The starting design was an 85-residue minibinder that laid a sheet of four strands against the helices of DivK, a cell division response regulator from Alphaproteobacteria.

Target sequence: MRKIVLVEDNEINAKLIRDFLKFKGYDVIIVTSGLDAKEIVLKELPKLILMDIQLFGMSGIEAAKSIKEDPILKNIPIIAVSAFSKEKLEEKDLSEFFIDYVEKPIDFQSFGLKIEKFMV

Starting binder: MKESKSKILNVEVDGKKYMVHIFGEFDGDEVLGVFVAVLQLDENGNVLSNSSYQEDDPLAKAVFNFPDMSDEELKKIVEEELKKQ

Co-folded model of the target and the binder:
Amino acid sequence: MRKIVLVEDNEINAKLIRDFLKFKGYDVIIVTSGLDAKEIVLKELPKLILMDIQLFGMSGIEAAKSIKEDPILKNIPIIAVSAFSKEKLEEKDLSEFFIDYVEKPIDFQSFGLKIEKFMV
Amino acid sequence: MKESKSKILNVEVDGKKYMVHIFGEFDGDEVLGVFVAVLQLDENGNVLSNSSYQEDDPLAKAVFNFPDMSDEELKKIVEEELKKQ
């Protein structure tokens, strides 16, 4: 199944991303809290995780780390979604947890291409 | 061969500012689908709300061939649709 877990606590952003991904034919599960992310990912076993790294209450980095530490989940690719530029994210050396990055505001053309690479 | 194209437009209707993303998938001359996101912005550029349009929606149909249309034509169509709301 073409299942994606989207971890995003901003309802407006989550709706936009889900609407686009559903248009592309993907099944999207929204998680609004980094604290719930690992539990939901374990339940759903998605092909791809989209993680907003600026989550309320817990950073997306901490949530991604928690997932990567789990032997069942560690091989599921995680793409970071962030308002920060790629240069600023690379300064933080976040490649340990994230296989790619998507900068906000989302360019649907490039975003669609990035998603397709992991949903084949 | 399947390919995608997009355009971003900035429009203002009745004092409200919008950013409009038009995304389409094509196979040669065949239009496979068009997705339109309309984002209402505040004075600082923050998104206040969004709407998406596709398939049977009049706005999506009206911009079905957007790669062959000028920005002025597209803005006029989007403005007209937004005034209906």
């Amino acid at each position: 199944m073409r299942k994606i877990v989207l971890v995003e606590d901003n309802e407006i952003n989550a709706k936009l991303i889900r609407d686009f991904l559903k248009f592309k034919g993907y099944d999207v599960i929204i998680v609004t809290s980094g604290l719930d992310a690992k539990e939901i990912v374990l339940k759903e076993l998605p092909k791809l995780i989209l993680m907003d790294i600026q989550l309320f209450g817990m950073s997306g980095i901490e949530a991604a780390k928690s997932i990567k530490e789990d032997p069942i989940l560690k091989n599921i690719p995680i793409i970071a979604v962030s308002a920060f530029s790629k240069e600023k994210l690379e300064e933080k050396d976040l490649s340990e947890f994230f296989i790619d990055y998507v900068e906000k505001p989302i360019d649907f053309q490039s975003f669609g291409l990035k998603i397709e690479k992991f949903m084949v | 061969m399947k390919e995608s194209k997009s355009k971003i437009l900035n429009v203002e209707v009745d004092g409200k500012k919008y950013m409009v993303h038009i995304f389409g998938e094509f196979d040669g001359d065949e239009v496979l689908g068009v997705f339109v996101a309309v984002l209402q912005l505040d004075e600082n550029g923050n998104v206040l709300s969004n709407s998406s349009y596709q398939e049977d929606d009049p706005l999506a149909k009206a911009v079905f061939n957007f790669p062959d249309m000028s920005d002025e034509e597209l803005k006029k169509i989007v403005e007209e649709e937004l005034k209906k709301q």

Everything said here about binding is a prediction drawn from computed structures, with nothing measured.

The binder's Phe23 and Phe35 sat against target Phe20, Phe23 and Phe108, and its His21 and Ala37 also met Phe108. Around them, binder Ser4 and Ser6 hydrogen-bonded to target Gln109, Ser52 did so to target Asp19, and Glu25 formed a salt bridge with target Lys24. Each variant was made from the template, the best design so far, and compared with it.

## Variant 1

With p.Phe23Ile, the design became a poorer predicted binder. On the second strand, the binder's phenylalanine had reached target Phe20, Phe23, Lys24, Phe108 and Gln109, whereas isoleucine kept only Phe108. A shorter side chain that branches near the backbone probably could not span this patch.

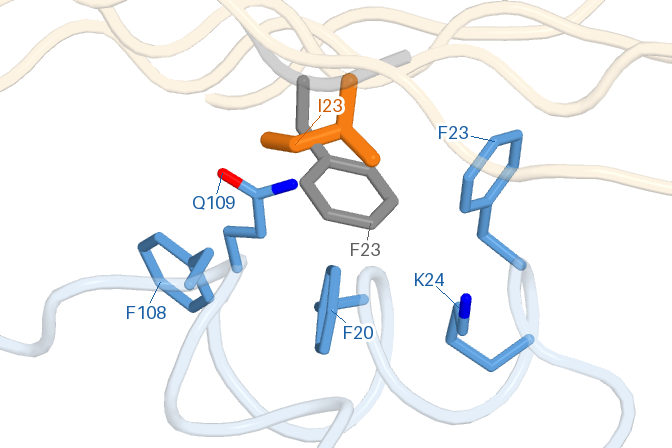
Binder p.Phe23Ile with target Phe20, Phe23, Lys24, Phe108 and Gln109, showing the old side chain in gray, the new in orange and target residues in blue. In every panel, a dashed line is a polar contact in that particular model; the description keeps to bonds found in a majority of the models.

## Variant 2

The mutation p.Asn50Ser gave a better predicted binder, which became the template. On the fourth strand, asparagine had hydrogen-bonded to target Lys15 and the backbone of Ile12, while serine only grazed Ile12 and Leu16. Those lost bonds do not explain the gain, though a smaller residue may have fitted more easily.

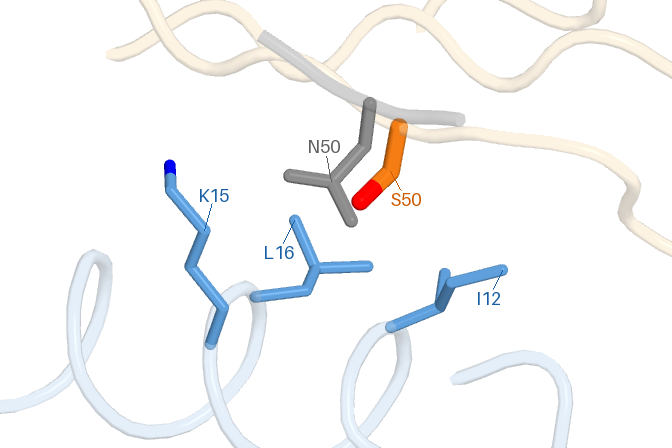
Binder p.Asn50Ser with target Ile12, Lys15 and Leu16.

## Variant 3

Introducing p.Phe23Ala made a far poorer predicted binder. Where the binder's ring had rested on target Phe20, Phe23, Phe108 and Gln109, alanine scarcely reached Phe20 and Phe23. A methyl group presumably left much of that hydrophobic surface uncovered.

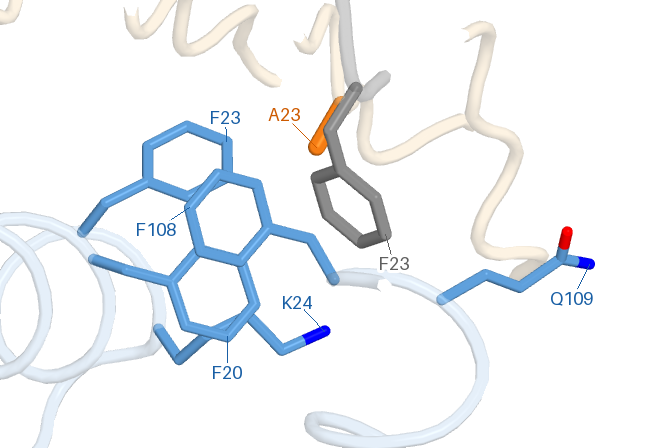
Binder p.Phe23Ala with target Phe20, Phe23, Lys24, Phe108 and Gln109.

## Variant 4

The p.Gln54Tyr variant was a better predicted binder and took over as the template. This loop position lay against target Phe23 before and after, but tyrosine offered an aromatic face, plausibly a closer match for that ring. Elsewhere, binder Lys2 gained a salt bridge with target Glu116, and binder Leu39 met target Leu16.

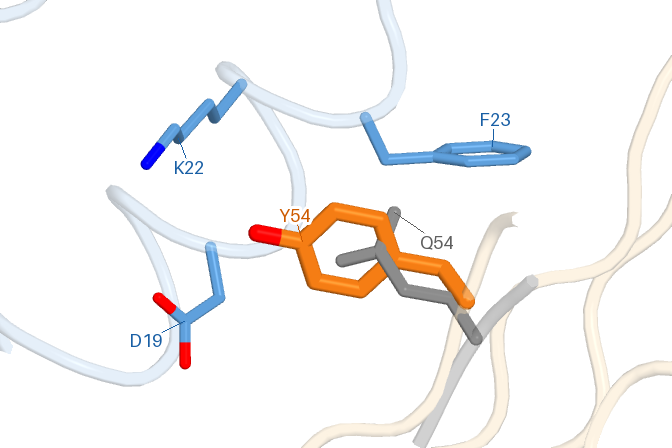
Binder p.Gln54Tyr with target Asp19, Lys22 and Phe23.

## Variant 5

A far poorer predicted binder came from p.Phe35His. On the third strand, phenylalanine had nestled against target Asp19, Phe20, Phe23 and Phe108. With histidine, the complex could not be modeled reliably, so its contacts were unknown. A smaller, polar ring was probably ill suited to such oily surroundings.

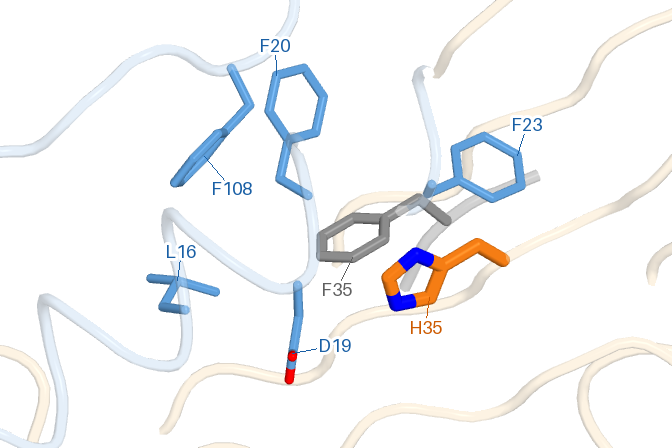
Binder p.Phe35His with target Leu16, Asp19, Phe20, Phe23 and Phe108.

## Variant 6

With p.Phe35Leu, the result was a far poorer predicted binder. Leucine held on to target Phe23 but lost Asp19, Phe20 and Phe108. Hydrophobicity alone seemed insufficient here without the reach and flat face of the ring.

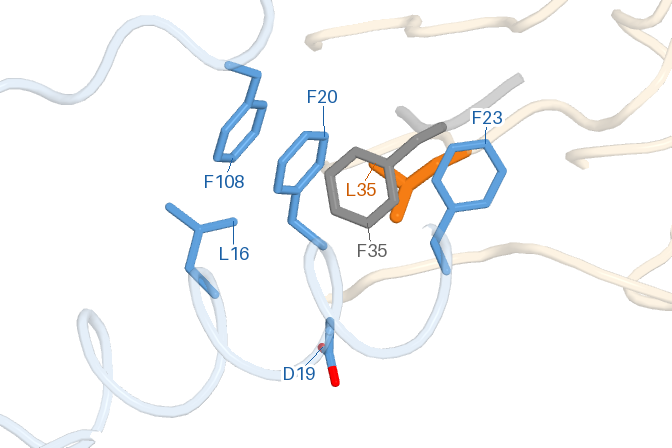
Binder p.Phe35Leu with target Leu16, Asp19, Phe20, Phe23 and Phe108.

## Variant 7

The mutation p.Phe23Leu produced a poorer predicted binder. Leucine retained the ring's partners, target Phe20, Phe23, Phe108 and Gln109, so its own contacts did not explain the drop. Losses elsewhere may have contributed: binder Ala37 left target Phe108, and binder Lys2 lost its salt bridge with target Glu116.

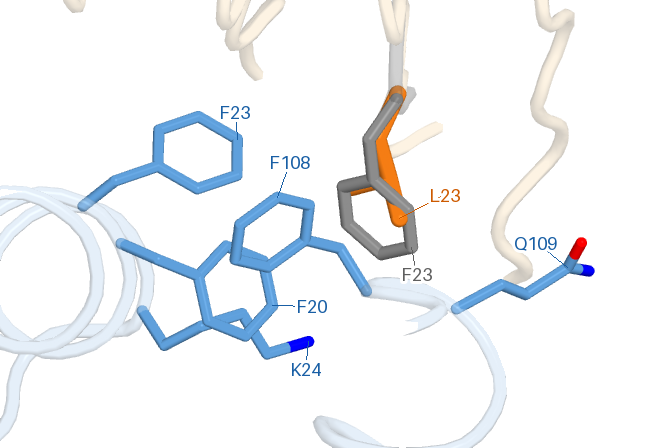
Binder p.Phe23Leu with target Phe20, Phe23, Lys24, Phe108 and Gln109.

## Variant 8

The design carrying p.Gly33Asp was a poorer predicted binder. Glycine, on the third strand, had hardly met target Phe23, while aspartate pressed against it. The added contact put a charge beside a hydrophobic ring, probably at the cost of shedding water. Binder Glu25 also stopped packing against target Lys24.

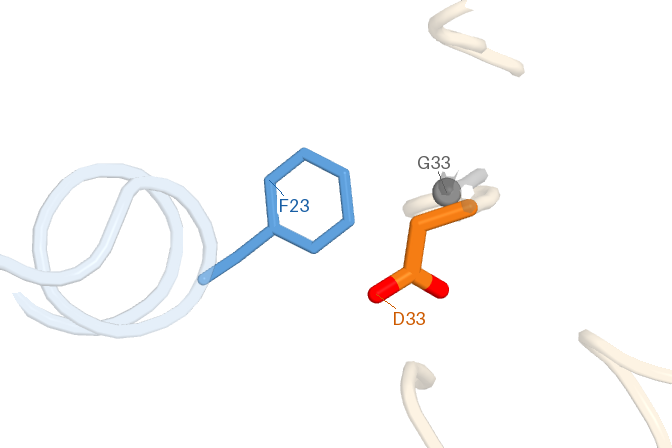
Binder p.Gly33Asp with target Phe23.

## Variant 9

From p.Phe23Ser came a far poorer predicted binder. Serine merely brushed target Phe20 and Phe23 and gave up Phe108 and Gln109, while binder Ala37 also lost target Phe108. As with alanine, the likely problem was too little nonpolar bulk.

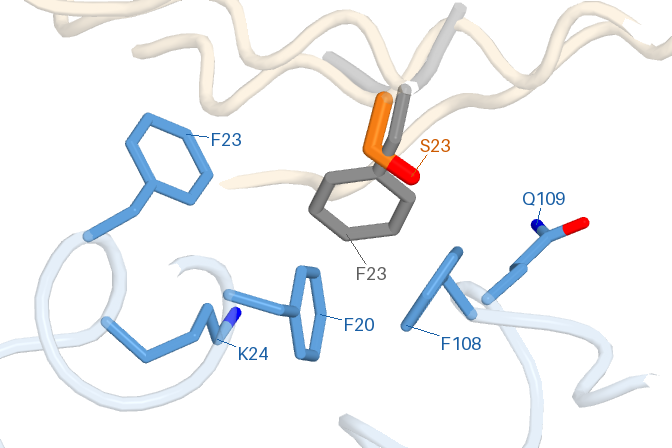
Binder p.Phe23Ser with target Phe20, Phe23, Lys24, Phe108 and Gln109.

## Variant 10

Making p.Tyr54Asp yielded a poorer predicted binder. Tyrosine had leaned on target Phe23, which the short aspartate only skimmed. Its negative charge may also have been unwelcome near target Asp19.

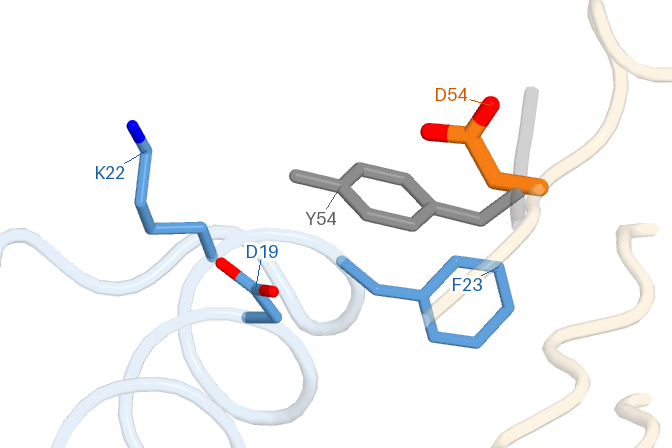
Binder p.Tyr54Asp with target Asp19, Lys22 and Phe23.

## Variant 11

With p.His21Gln, the design was a better predicted binder and became the template. Histidine, on the second strand, had simply rested on target Phe108. Glutamine kept that contact, added Asp107, and hydrogen-bonded to the backbone of target Ile106 and Phe108. Its flexible amide apparently suited the exposed backbone where a loop enters a helix. Binder Met19 also settled against target Pro105.

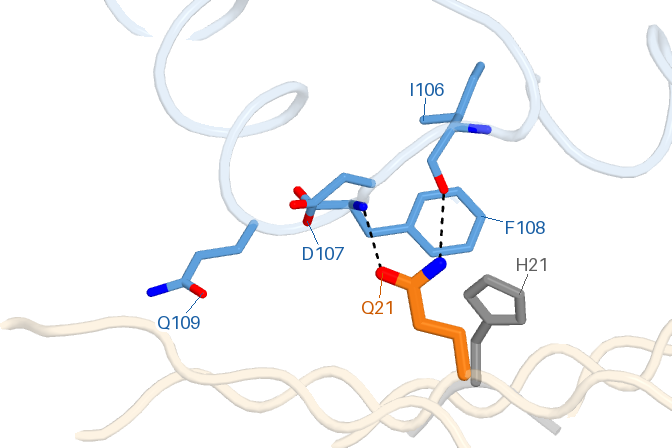
Binder p.His21Gln with target Ile106, Asp107, Phe108 and Gln109.

## Variant 12

The p.Tyr54Arg variant proved a poorer predicted binder. In this template, tyrosine lay against target Asp19 as well as Phe23. Arginine kept only Phe23 and formed no salt bridge with Asp19. Since glutamine and aspartate had also trailed tyrosine, the aromatic ring seemed to matter more than charge.

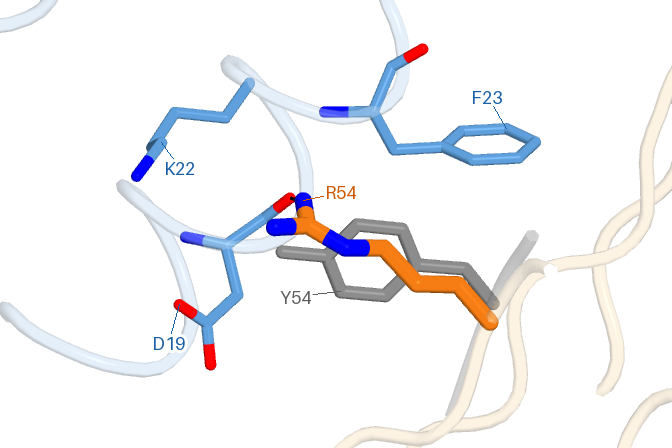
Binder p.Tyr54Arg with target Asp19, Lys22 and Phe23.

## Variant 13

The mutation p.Lys5Ile left a comparable predicted binder, and the template stayed. Both side chains, on the first strand, made only glancing contact with target Gln109, which may be why the swap mattered little. Neighboring binder Ser6 shifted its hydrogen bond to the backbone of that glutamine.

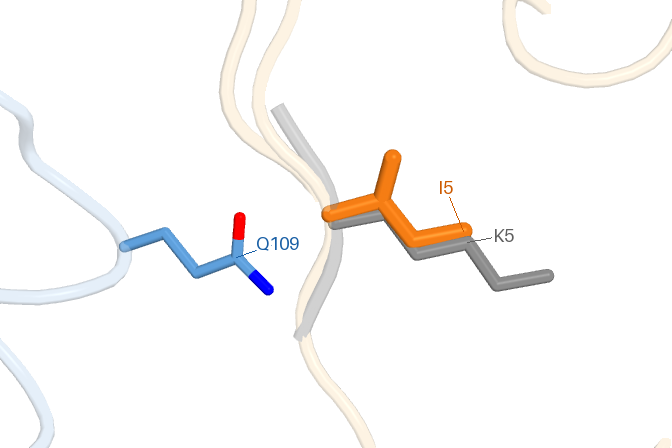
Binder p.Lys5Ile with target Gln109.

## Variant 14

Introducing p.Phe35Tyr gave a poorer predicted binder. Tyrosine preserved the packing against target Asp19, Phe20, Phe23 and Phe108 and added a hydrogen bond to the backbone of target Leu16. Burying the hydroxyl may have cost more than that bond returned, although the contacts alone did not show why.

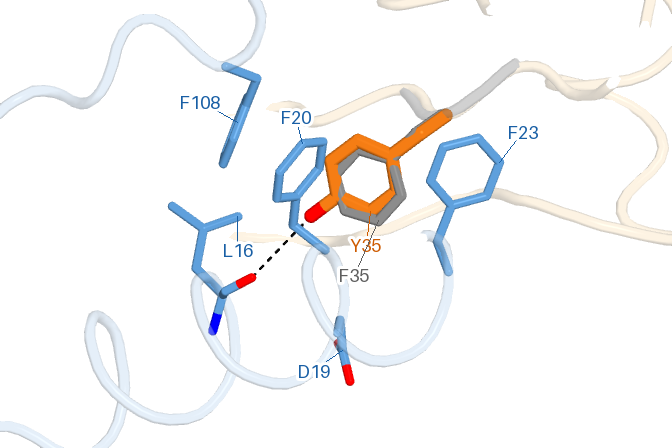
Binder p.Phe35Tyr with target Leu16, Asp19, Phe20, Phe23 and Phe108.

## Variant 15

Tried again on the template containing Gln21, p.Phe23Leu was about as good a predicted binder and was not carried forward. Leucine kept target Phe20, Phe108 and Gln109 but lost target Phe23, which binder Glu25 now touched. Binder Ala37 stayed on target Phe108 this time. Anchoring by Gln21 may have made the smaller side chain tolerable.

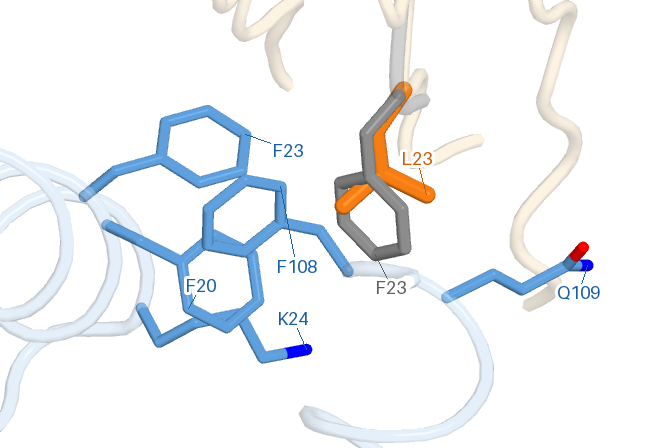
Binder p.Phe23Leu with target Phe20, Phe23, Lys24, Phe108 and Gln109.

## Variant 16

With p.Lys2Glu, the design was neither a clearly better nor a poorer predicted binder, and the template stood. On the first strand, lysine had formed a salt bridge with target Glu116 while lying near the like charge of target Lys24. Glutamate made no lasting contact, so attraction and repulsion disappeared together and perhaps canceled.

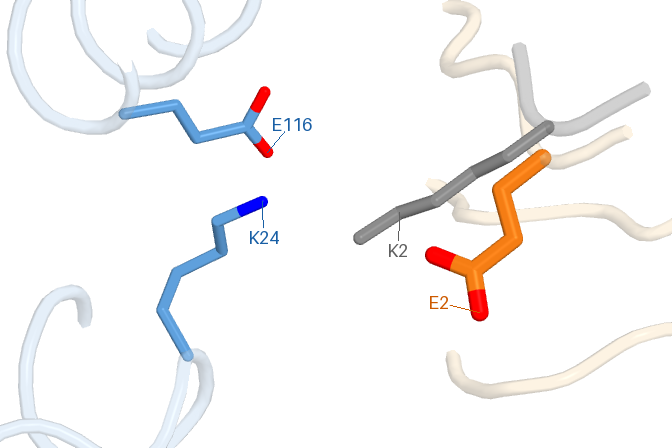
Binder p.Lys2Glu with target Lys24 and Glu116.

## What the target wanted

The best design carried p.His21Gln + p.Asn50Ser + p.Gln54Tyr. It was a far better predicted binder than the start, with a confidently modeled interface.

Final binder: MKESKSKILNVEVDGKKYMVQIFGEFDGDEVLGVFVAVLQLDENGNVLSSSSYYEDDPLAKAVFNFPDMSDEELKKIVEEELKKQ

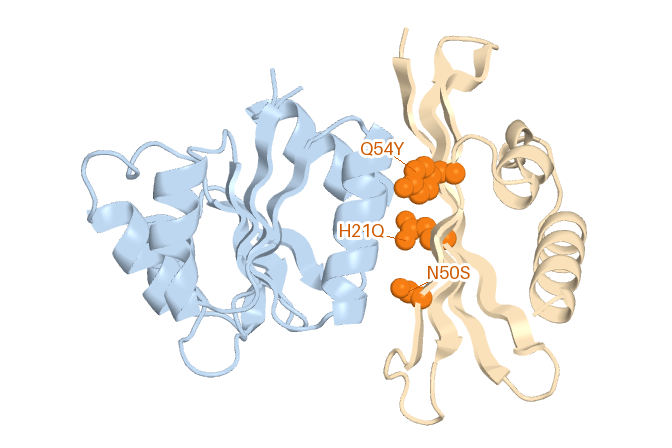
The final complex, with the target in pale blue, the binder in pale orange and the side chains that differ from the start as orange spheres.

The predictions favored large hydrophobic side chains over the target's Phe20, Phe23 and Phe108. Binder position 35 was strict, preferring phenylalanine to histidine, leucine and even tyrosine. Binder position 23 also did best with phenylalanine, which leucine matched only in the later template.

Around that core, they favored glutamine at binder position 21 to bond with the backbone of target Ile106 and Phe108, tyrosine at 54 to cover target Phe23, and the smaller serine over asparagine at 50. The mutations tried at binder positions 2 and 5 made little difference.

The choices to avoid were small or beta-branched residues at binder position 23, polar rings or a smaller side chain at 35, and charges against target Phe23 from position 33 or 54. An extra hydrogen bond or contact was favored only when its chemistry seemed to suit the surface it met.